Designing a minibinder against FlgN

The target was FlgN, a flagellar export chaperone from Kistimonas, possibly represented here by one domain. Its site was mostly helical, with a hydrophobic stretch around L52, Y97, L98 and A101 and several charged residues nearby.

Target sequence: MTEPLLKTLQDGCTLLATLHTQLTRQHSALVSRQTTRLQHMASLIEKSHGLLANHTARCQDQLARLGYKTLVAWLNNPGSTLSTEAVNEARSLHREYLALALQCQQQRDTNHWLLEKQSQVCQLYVNQLNGLKRQRYNALGQRVNDRAAHKLVQS

The 67-residue starting binder: MSEEEREEEELERLEEEAMEIVSKIKDPIAKAAAQAVVDYYGSMGSPEALRRGIRKVRRILRRSERR

Modelled complex:
Amino acid sequence: MTEPLLKTLQDGCTLLATLHTQLTRQHSALVSRQTTRLQHMASLIEKSHGLLANHTARCQDQLARLGYKTLVAWLNNPGSTLSTEAVNEARSLHREYLALALQCQQQRDTNHWLLEKQSQVCQLYVNQLNGLKRQRYNALGQRVNDRAAHKLVQS
Amino acid sequence: MSEEEREEEELERLEEEAMEIVSKIKDPIAKAAAQAVVDYYGSMGSPEALRRGIRKVRRILRRSERR
């Protein structure tokens, strides 16, 4: 039987690699403005968030049952039953997990920033369309209508 | 008390601080990243290294709260 924490580390790396791929595809869909694809990626990423939260809880529970506060404590004193090869594999998986987790965070932050900017542009465009009935924008992007100066200050 | 014992006590204190910060993170990606950071810098066995890890984990927490 494979050591449970080793399997959990491997499962975590697989989960994060999948999530990183999904976030990379989400980035591409944002750049290309592919709305249907964005909806699909959002659904997949939401499922992966749930799986990651469950996996993190499972890892913490496994460590706690073994009497360890952290994975590093287990890696440094795994008990006499683990081979040197198994400990080295666990250290390698942990480094991969760290790299993947940081890459996911960076990609997710980039994607959120892009989404925020695209939403701001879309809202400005919607405001311009609504203004065609009562108000317009000048070359500086300021609203000009019956009450343009007051509204521009408030927005 | 020896220099080694003082360092070990400081490491234990810093580890507890780091775990408390990680416990505040709700976002699954940020929490996974923060836990991995704590584990990595904690494995170096140096209070200076773990203080660097704690600064990174605090940054991760702050980023997660802004979203």

The binder's second helix lay along the site. Binder P28 and I29 sat near target H49, while A32, A33 and A36 faced the hydrophobic stretch. In the preceding loop, binder D27 formed a salt bridge with target R108. All structures and binding outcomes here were computed, and none was measured. Each trial edited the best design so far and was compared with it.

1. The M19Y+A36L+R63L variant was predicted to bind much less strongly. It could not be placed reliably on the target. Binder A36, in helix 2, had rested against target Y97 and L98, whereas positions 19 and 63 were marginal. Leucine may have been too large at 36, though the three edits were not separated.

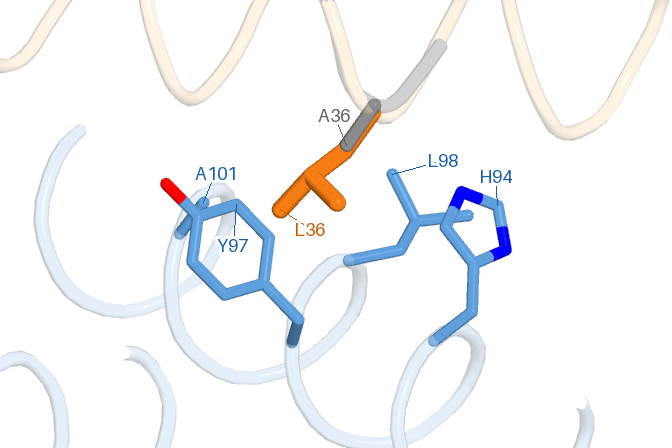
A36L laid onto the earlier pose near target H94, Y97, L98 and A101, with the old side chain gray, the new one orange and target residues blue. These views use one predicted model apiece and draw its polar contacts as dashes; the discussion ignores those that don't recur across predictions.

2. In simulations, I29M+A30H+R63Y was predicted to bind far less favorably than the best design so far. Its position on FlgN was uncertain. Binder I29 had nestled among target L19, H49, C104, Q105 and R108, while A30 and R63 only grazed the surface. Flexible methionine may have filled that pocket less well than branched isoleucine.

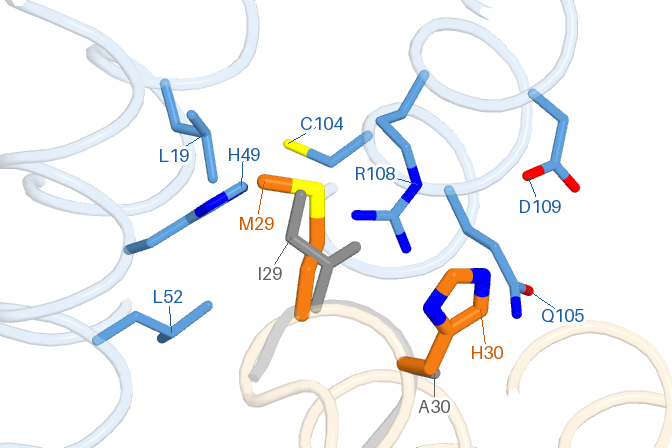
I29M and A30H laid onto the earlier pose near target H49, C104, Q105 and R108.

3. For K31L+A33V+Q35K, the predicted verdict was a greatly impaired binder. No dependable complex emerged. Binder K31 and Q35 had only skimmed the area around target Q60, but A33 sat directly against target A101. Two facing alanines let helices approach closely, so valine could have wedged them apart.

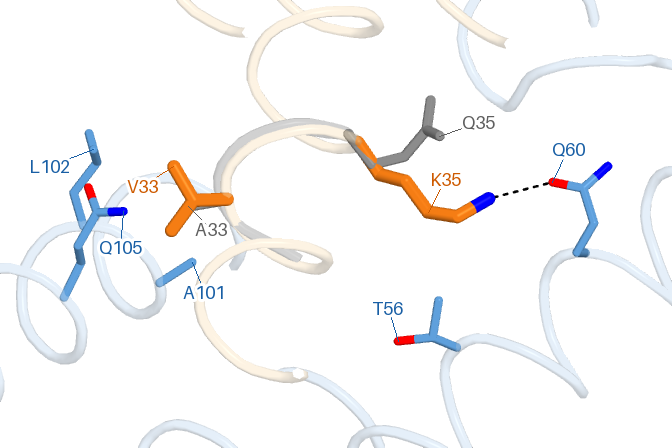
A33V and Q35K near target T56, Q60 and A101.

4. The K31A+R63Q variant was expected to bind much more weakly. Binder position 31 lost its faint contact with target T56 and Q60, and Q63, in helix 3, remained marginal. Elsewhere, binder A36 parted from target Y97, and binder D39 from target H94. The small local changes did not readily explain so large a drop.

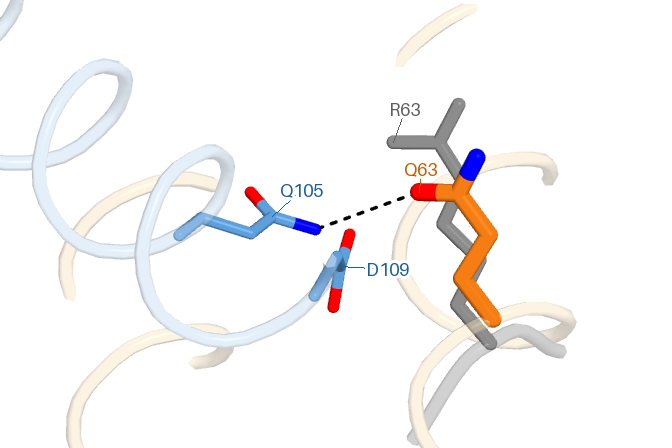
R63Q beside target Q105 and D109.

5. Simulations of E16Q+A30L+A33G predicted far less favorable binding. They gave no trustworthy pose. Binder E16 and A30 had been peripheral, while glycine at 33 removed the methyl group facing target A101 and could have loosened the helix. Together with trial 3, this suggested a close fit for alanine, although other edits accompanied both substitutions.

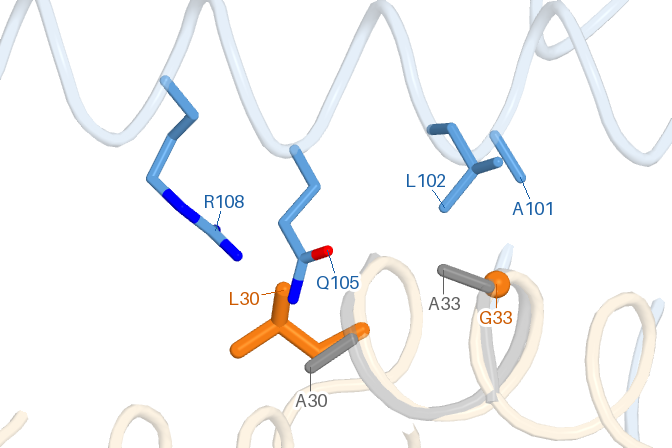
A33G and A30L laid onto the earlier pose near target A101, Q105 and R108.

6. A30E+A32H+D39H was predicted to be a severely impaired binder. The model could not settle on a placement. Binder A30 had been at the fringe, but A32 had fitted against target L52 and Y97, and D39 against target V72 and H94. Histidine rings may have been too bulky at one or both spots.

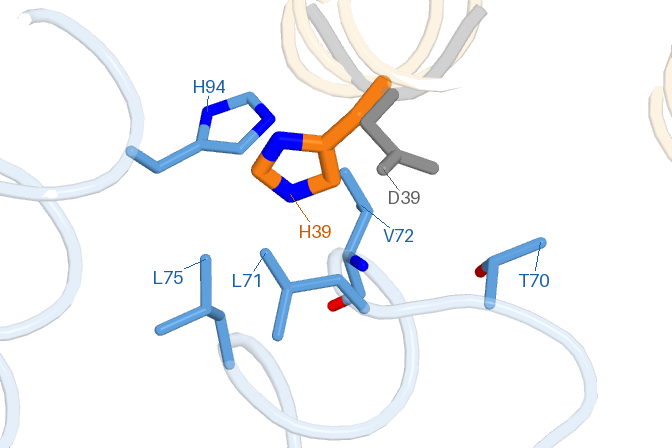
D39H laid onto the earlier pose near target L71, V72 and H94.

7. The Q35M+V37L+S43E variant was predicted to bind much more strongly, and it became the best design so far. In helix 2, M35 now lay against target T56 and Q60, and L37 against target L98, where the old side chains had hardly reached. E43 kept contact with target V72 and added salt bridges to R91 and R95. Binder D39 also gained contact with target L71 and a hydrogen bond to the V72 backbone, while binder I60 slipped away from target Q105. Better hydrophobic coverage and complementary charge plausibly worked together.

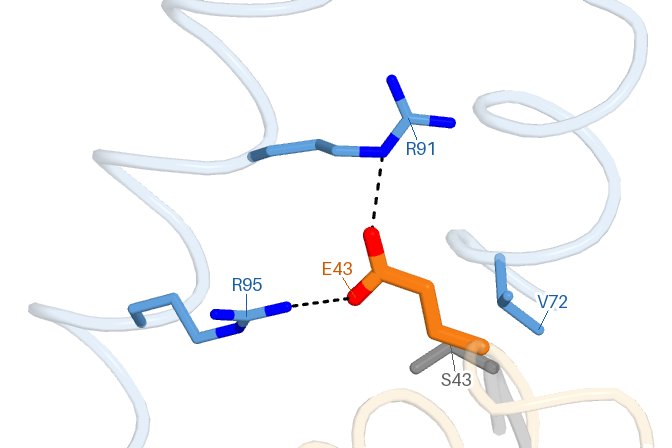
S43E with target V72, R91 and R95.

8. In simulations, M19L+R67L was predicted to bind more favorably than the best design so far, and both edits were carried forward. Binder position 19, in helix 1, touched target T70 before and after. At the binder's C-terminus, R67 had touched target H112 but placed a positive charge near target R108, whereas L67 lay against both. Relief of that repulsion was a likely reason, though M19L may also have contributed.

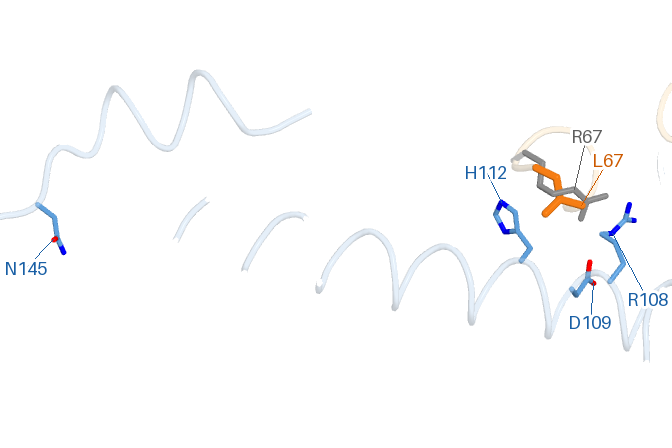
R67L near target R108, D109 and H112.

9. For L37V+E43S, the predicted verdict was an impaired binder, so these reversions were dropped. Binder V37 scarcely reached target L98, and S43 lost the salt bridge to target R91 and most contact with V72. A new contact between binder R63 and target Q105 did not compensate. This supported L37 and E43 as a pair without showing which mattered more.

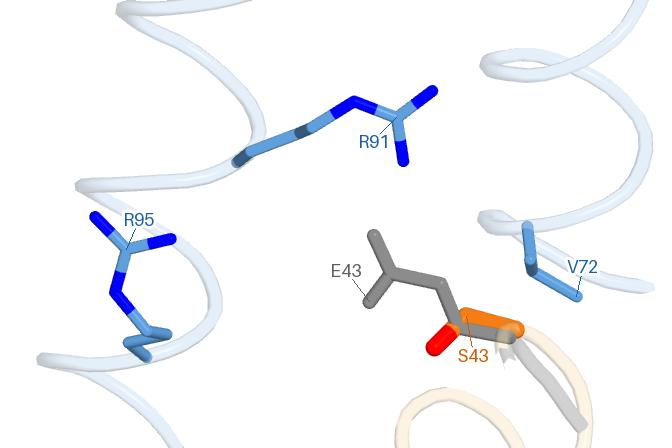
E43S with target V72, R91 and R95.

10. The D27N+L37F+Y40S variant was expected to bind much less strongly. Neutral N27 gave up the salt bridge to target R108, and small S40 lost most of tyrosine's contact with target L98. Binder F37 touched both L98 and L102 of the target, but binder E15 and A36 lost hydrogen bonds to target T70 and H94, respectively. The losses apparently outweighed the ring's added reach.

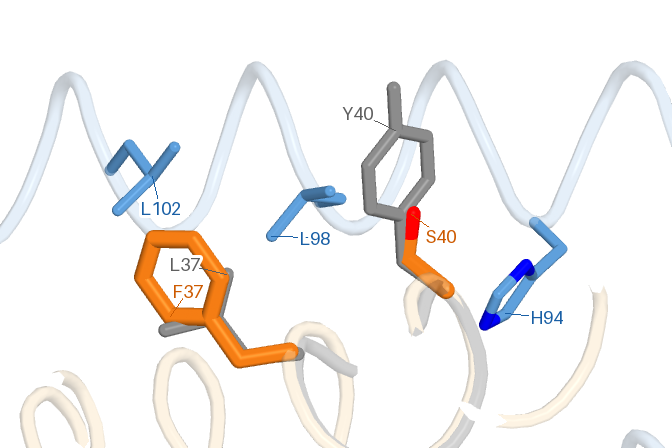
Y40S and L37F near target H94, L98 and L102.

11. Modelled binding of E15G+P28R+D39L was far less favorable than that of the best design so far. Its binding mode was unresolved. Binder E15 had hydrogen-bonded to target T70, and D39 to the backbone of target L71 and V72, which glycine and leucine could not do through their side chains. Arginine also put a long, charged group where compact P28 had met target H49, L52 and A53.

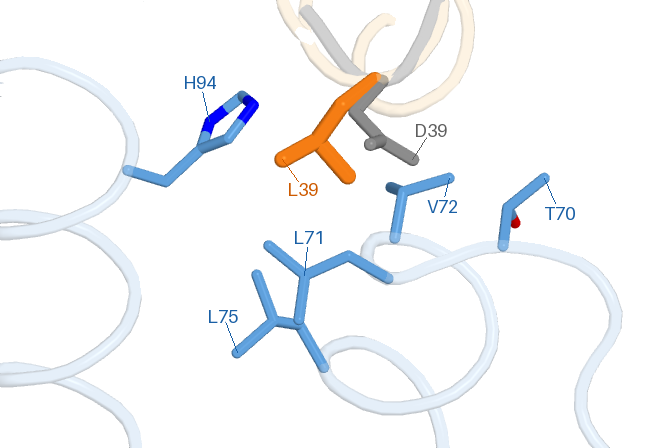
D39L laid onto the earlier pose near target L71, V72 and H94.

12. P28L+A33M+L37I came out as a greatly impaired binder in the prediction. No reliable pose was found. The first two edits enlarged small residues facing target L52 and A101, respectively, and the third moved the branch point of the side chain facing target L98. Crowding was plausible, but no single edit could be blamed.

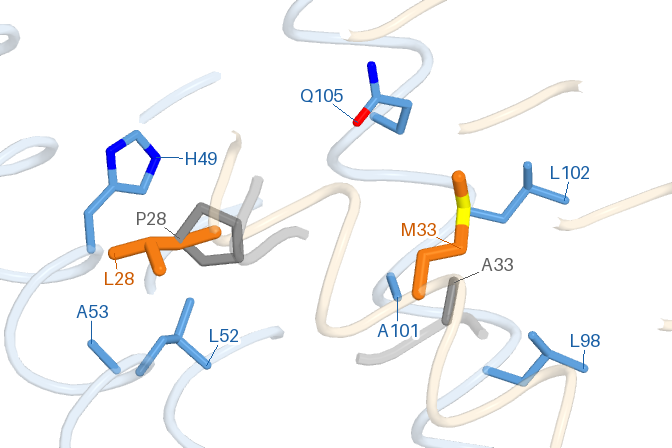
A33M and P28L near target H49, L52, A53 and A101.

13. The K31H+L37W+I60N variant was predicted to bind much more weakly. Binder W37 spanned target L98 and L102, and N60 gained a hydrogen bond to target Q105. However, H31 had less contact with target T56 than lysine had, binder M35 left target T56 and Q60, and binder E15 no longer rested on target T70. The large ring may have shifted the binder, costing contacts elsewhere.

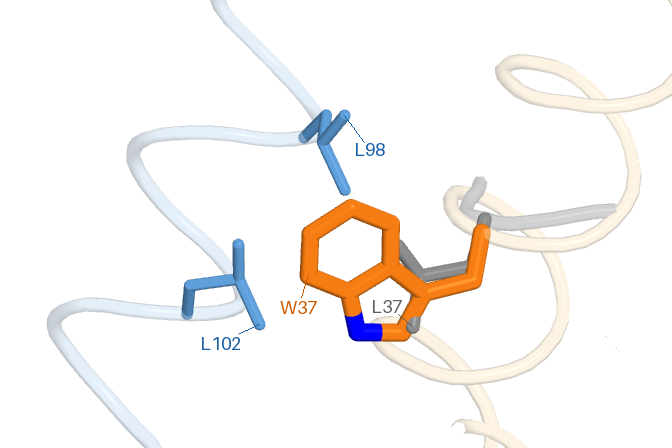
L37W beside target L98 and L102.

14. Simulations predicted that D27S+A32H+D39F would bind far less favorably than the best design so far. The complex could not be modelled with confidence. Serine removed the charge that paired with target R108, histidine again enlarged the residue facing target L52 and Y97, and phenylalanine could not reproduce aspartate's hydrogen bonds to the target backbone. Any of these might have been enough.

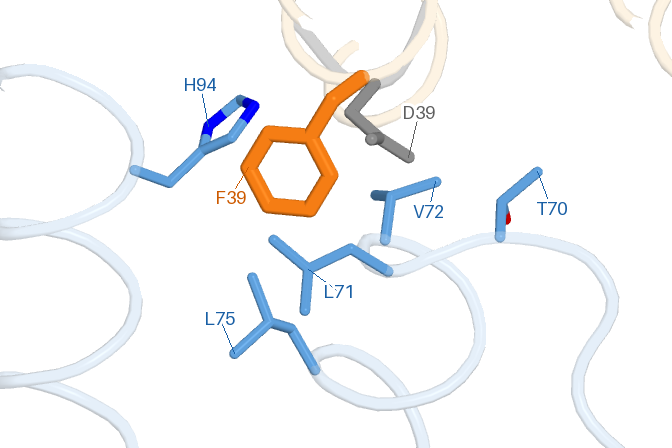
D39F laid onto the earlier pose near target L71, V72 and H94.

15. The computed verdict on E16P+L37F+D39E was a severely impaired binder. Proline removed a salt bridge that E16 had by then formed with target K69, and may have distorted helix 1. F37 touched target L102 instead of L98. E39 kept its charge and stayed against target V72 and H94, but lost the backbone hydrogen bonds, suggesting that aspartate's length mattered. Binder E15, A32 and M35 also lost contacts.

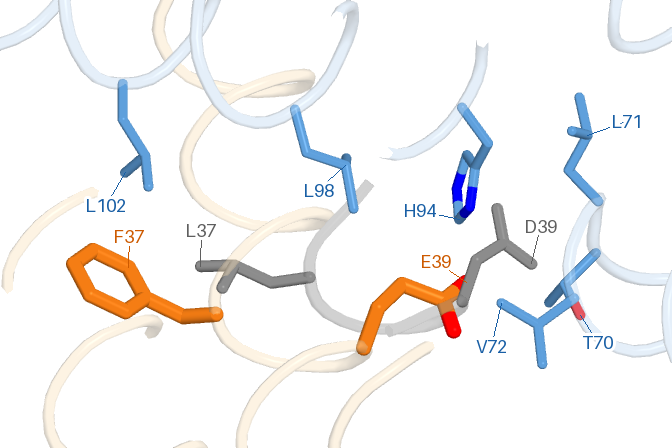
D39E and L37F near target L71, V72, H94, L98 and L102.

16. The I29T+M35L+I60S variant was predicted to bind less strongly. Binder T29 hydrogen-bonded to target H49 and still touched C104 and Q105, but no longer reached target L19 or R108. L35 only brushed target T56 and Q60, while S60 hydrogen-bonded to target Q105. The new polar bonds apparently did not repay the lost packing.

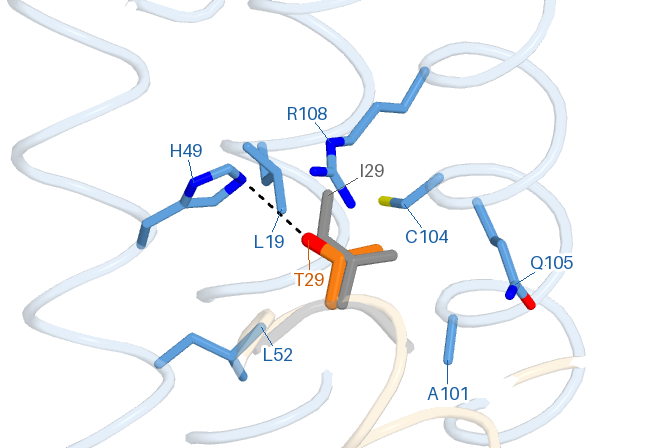
I29T among target L19, H49, C104, Q105 and R108.

The overall best was the design from trial 8, carrying M19L+Q35M+V37L+S43E+R67L. It was predicted to bind far better than the start, with a confidently modelled interface.

Final sequence: MSEEEREEEELERLEEEALEIVSKIKDPIAKAAAMALVDYYGEMGSPEALRRGIRKVRRILRRSERL

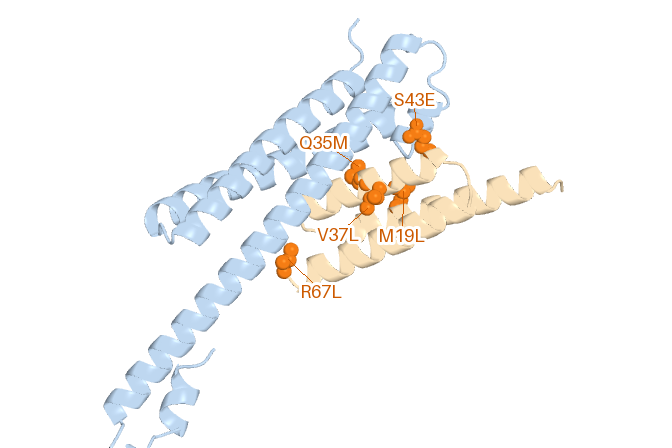
The final complex, with the target pale blue, the binder pale orange and the side chains that differ from the start as orange spheres.

The predictions favored a closely fitting second helix, although every trial combined edits, so individual preferences remained inferences. On the binder, that meant compact P28 by target L52, hydrophobic I29 in the pocket by target L19 and C104, and alanines at 32, 33 and 36 against the hydrophobic stretch. Around these, M35 reached target T56 and Q60, while L37 and Y40 covered target L98.

At the edges, the predictions favored acidic binder residues: E15 by target T70, E16 by K69, D27 by R108 and E43 by R91, with short D39 hydrogen-bonding to the backbone of target L71 and V72. Binder R63 paired with target D109, and uncharged L67 suited the spot beside target R108. The predictions argued against enlarging the central alanines, replacing D39, placing a positive charge near target R108, putting aromatic rings at 37, or trading hydrophobic packing for isolated hydrogen bonds.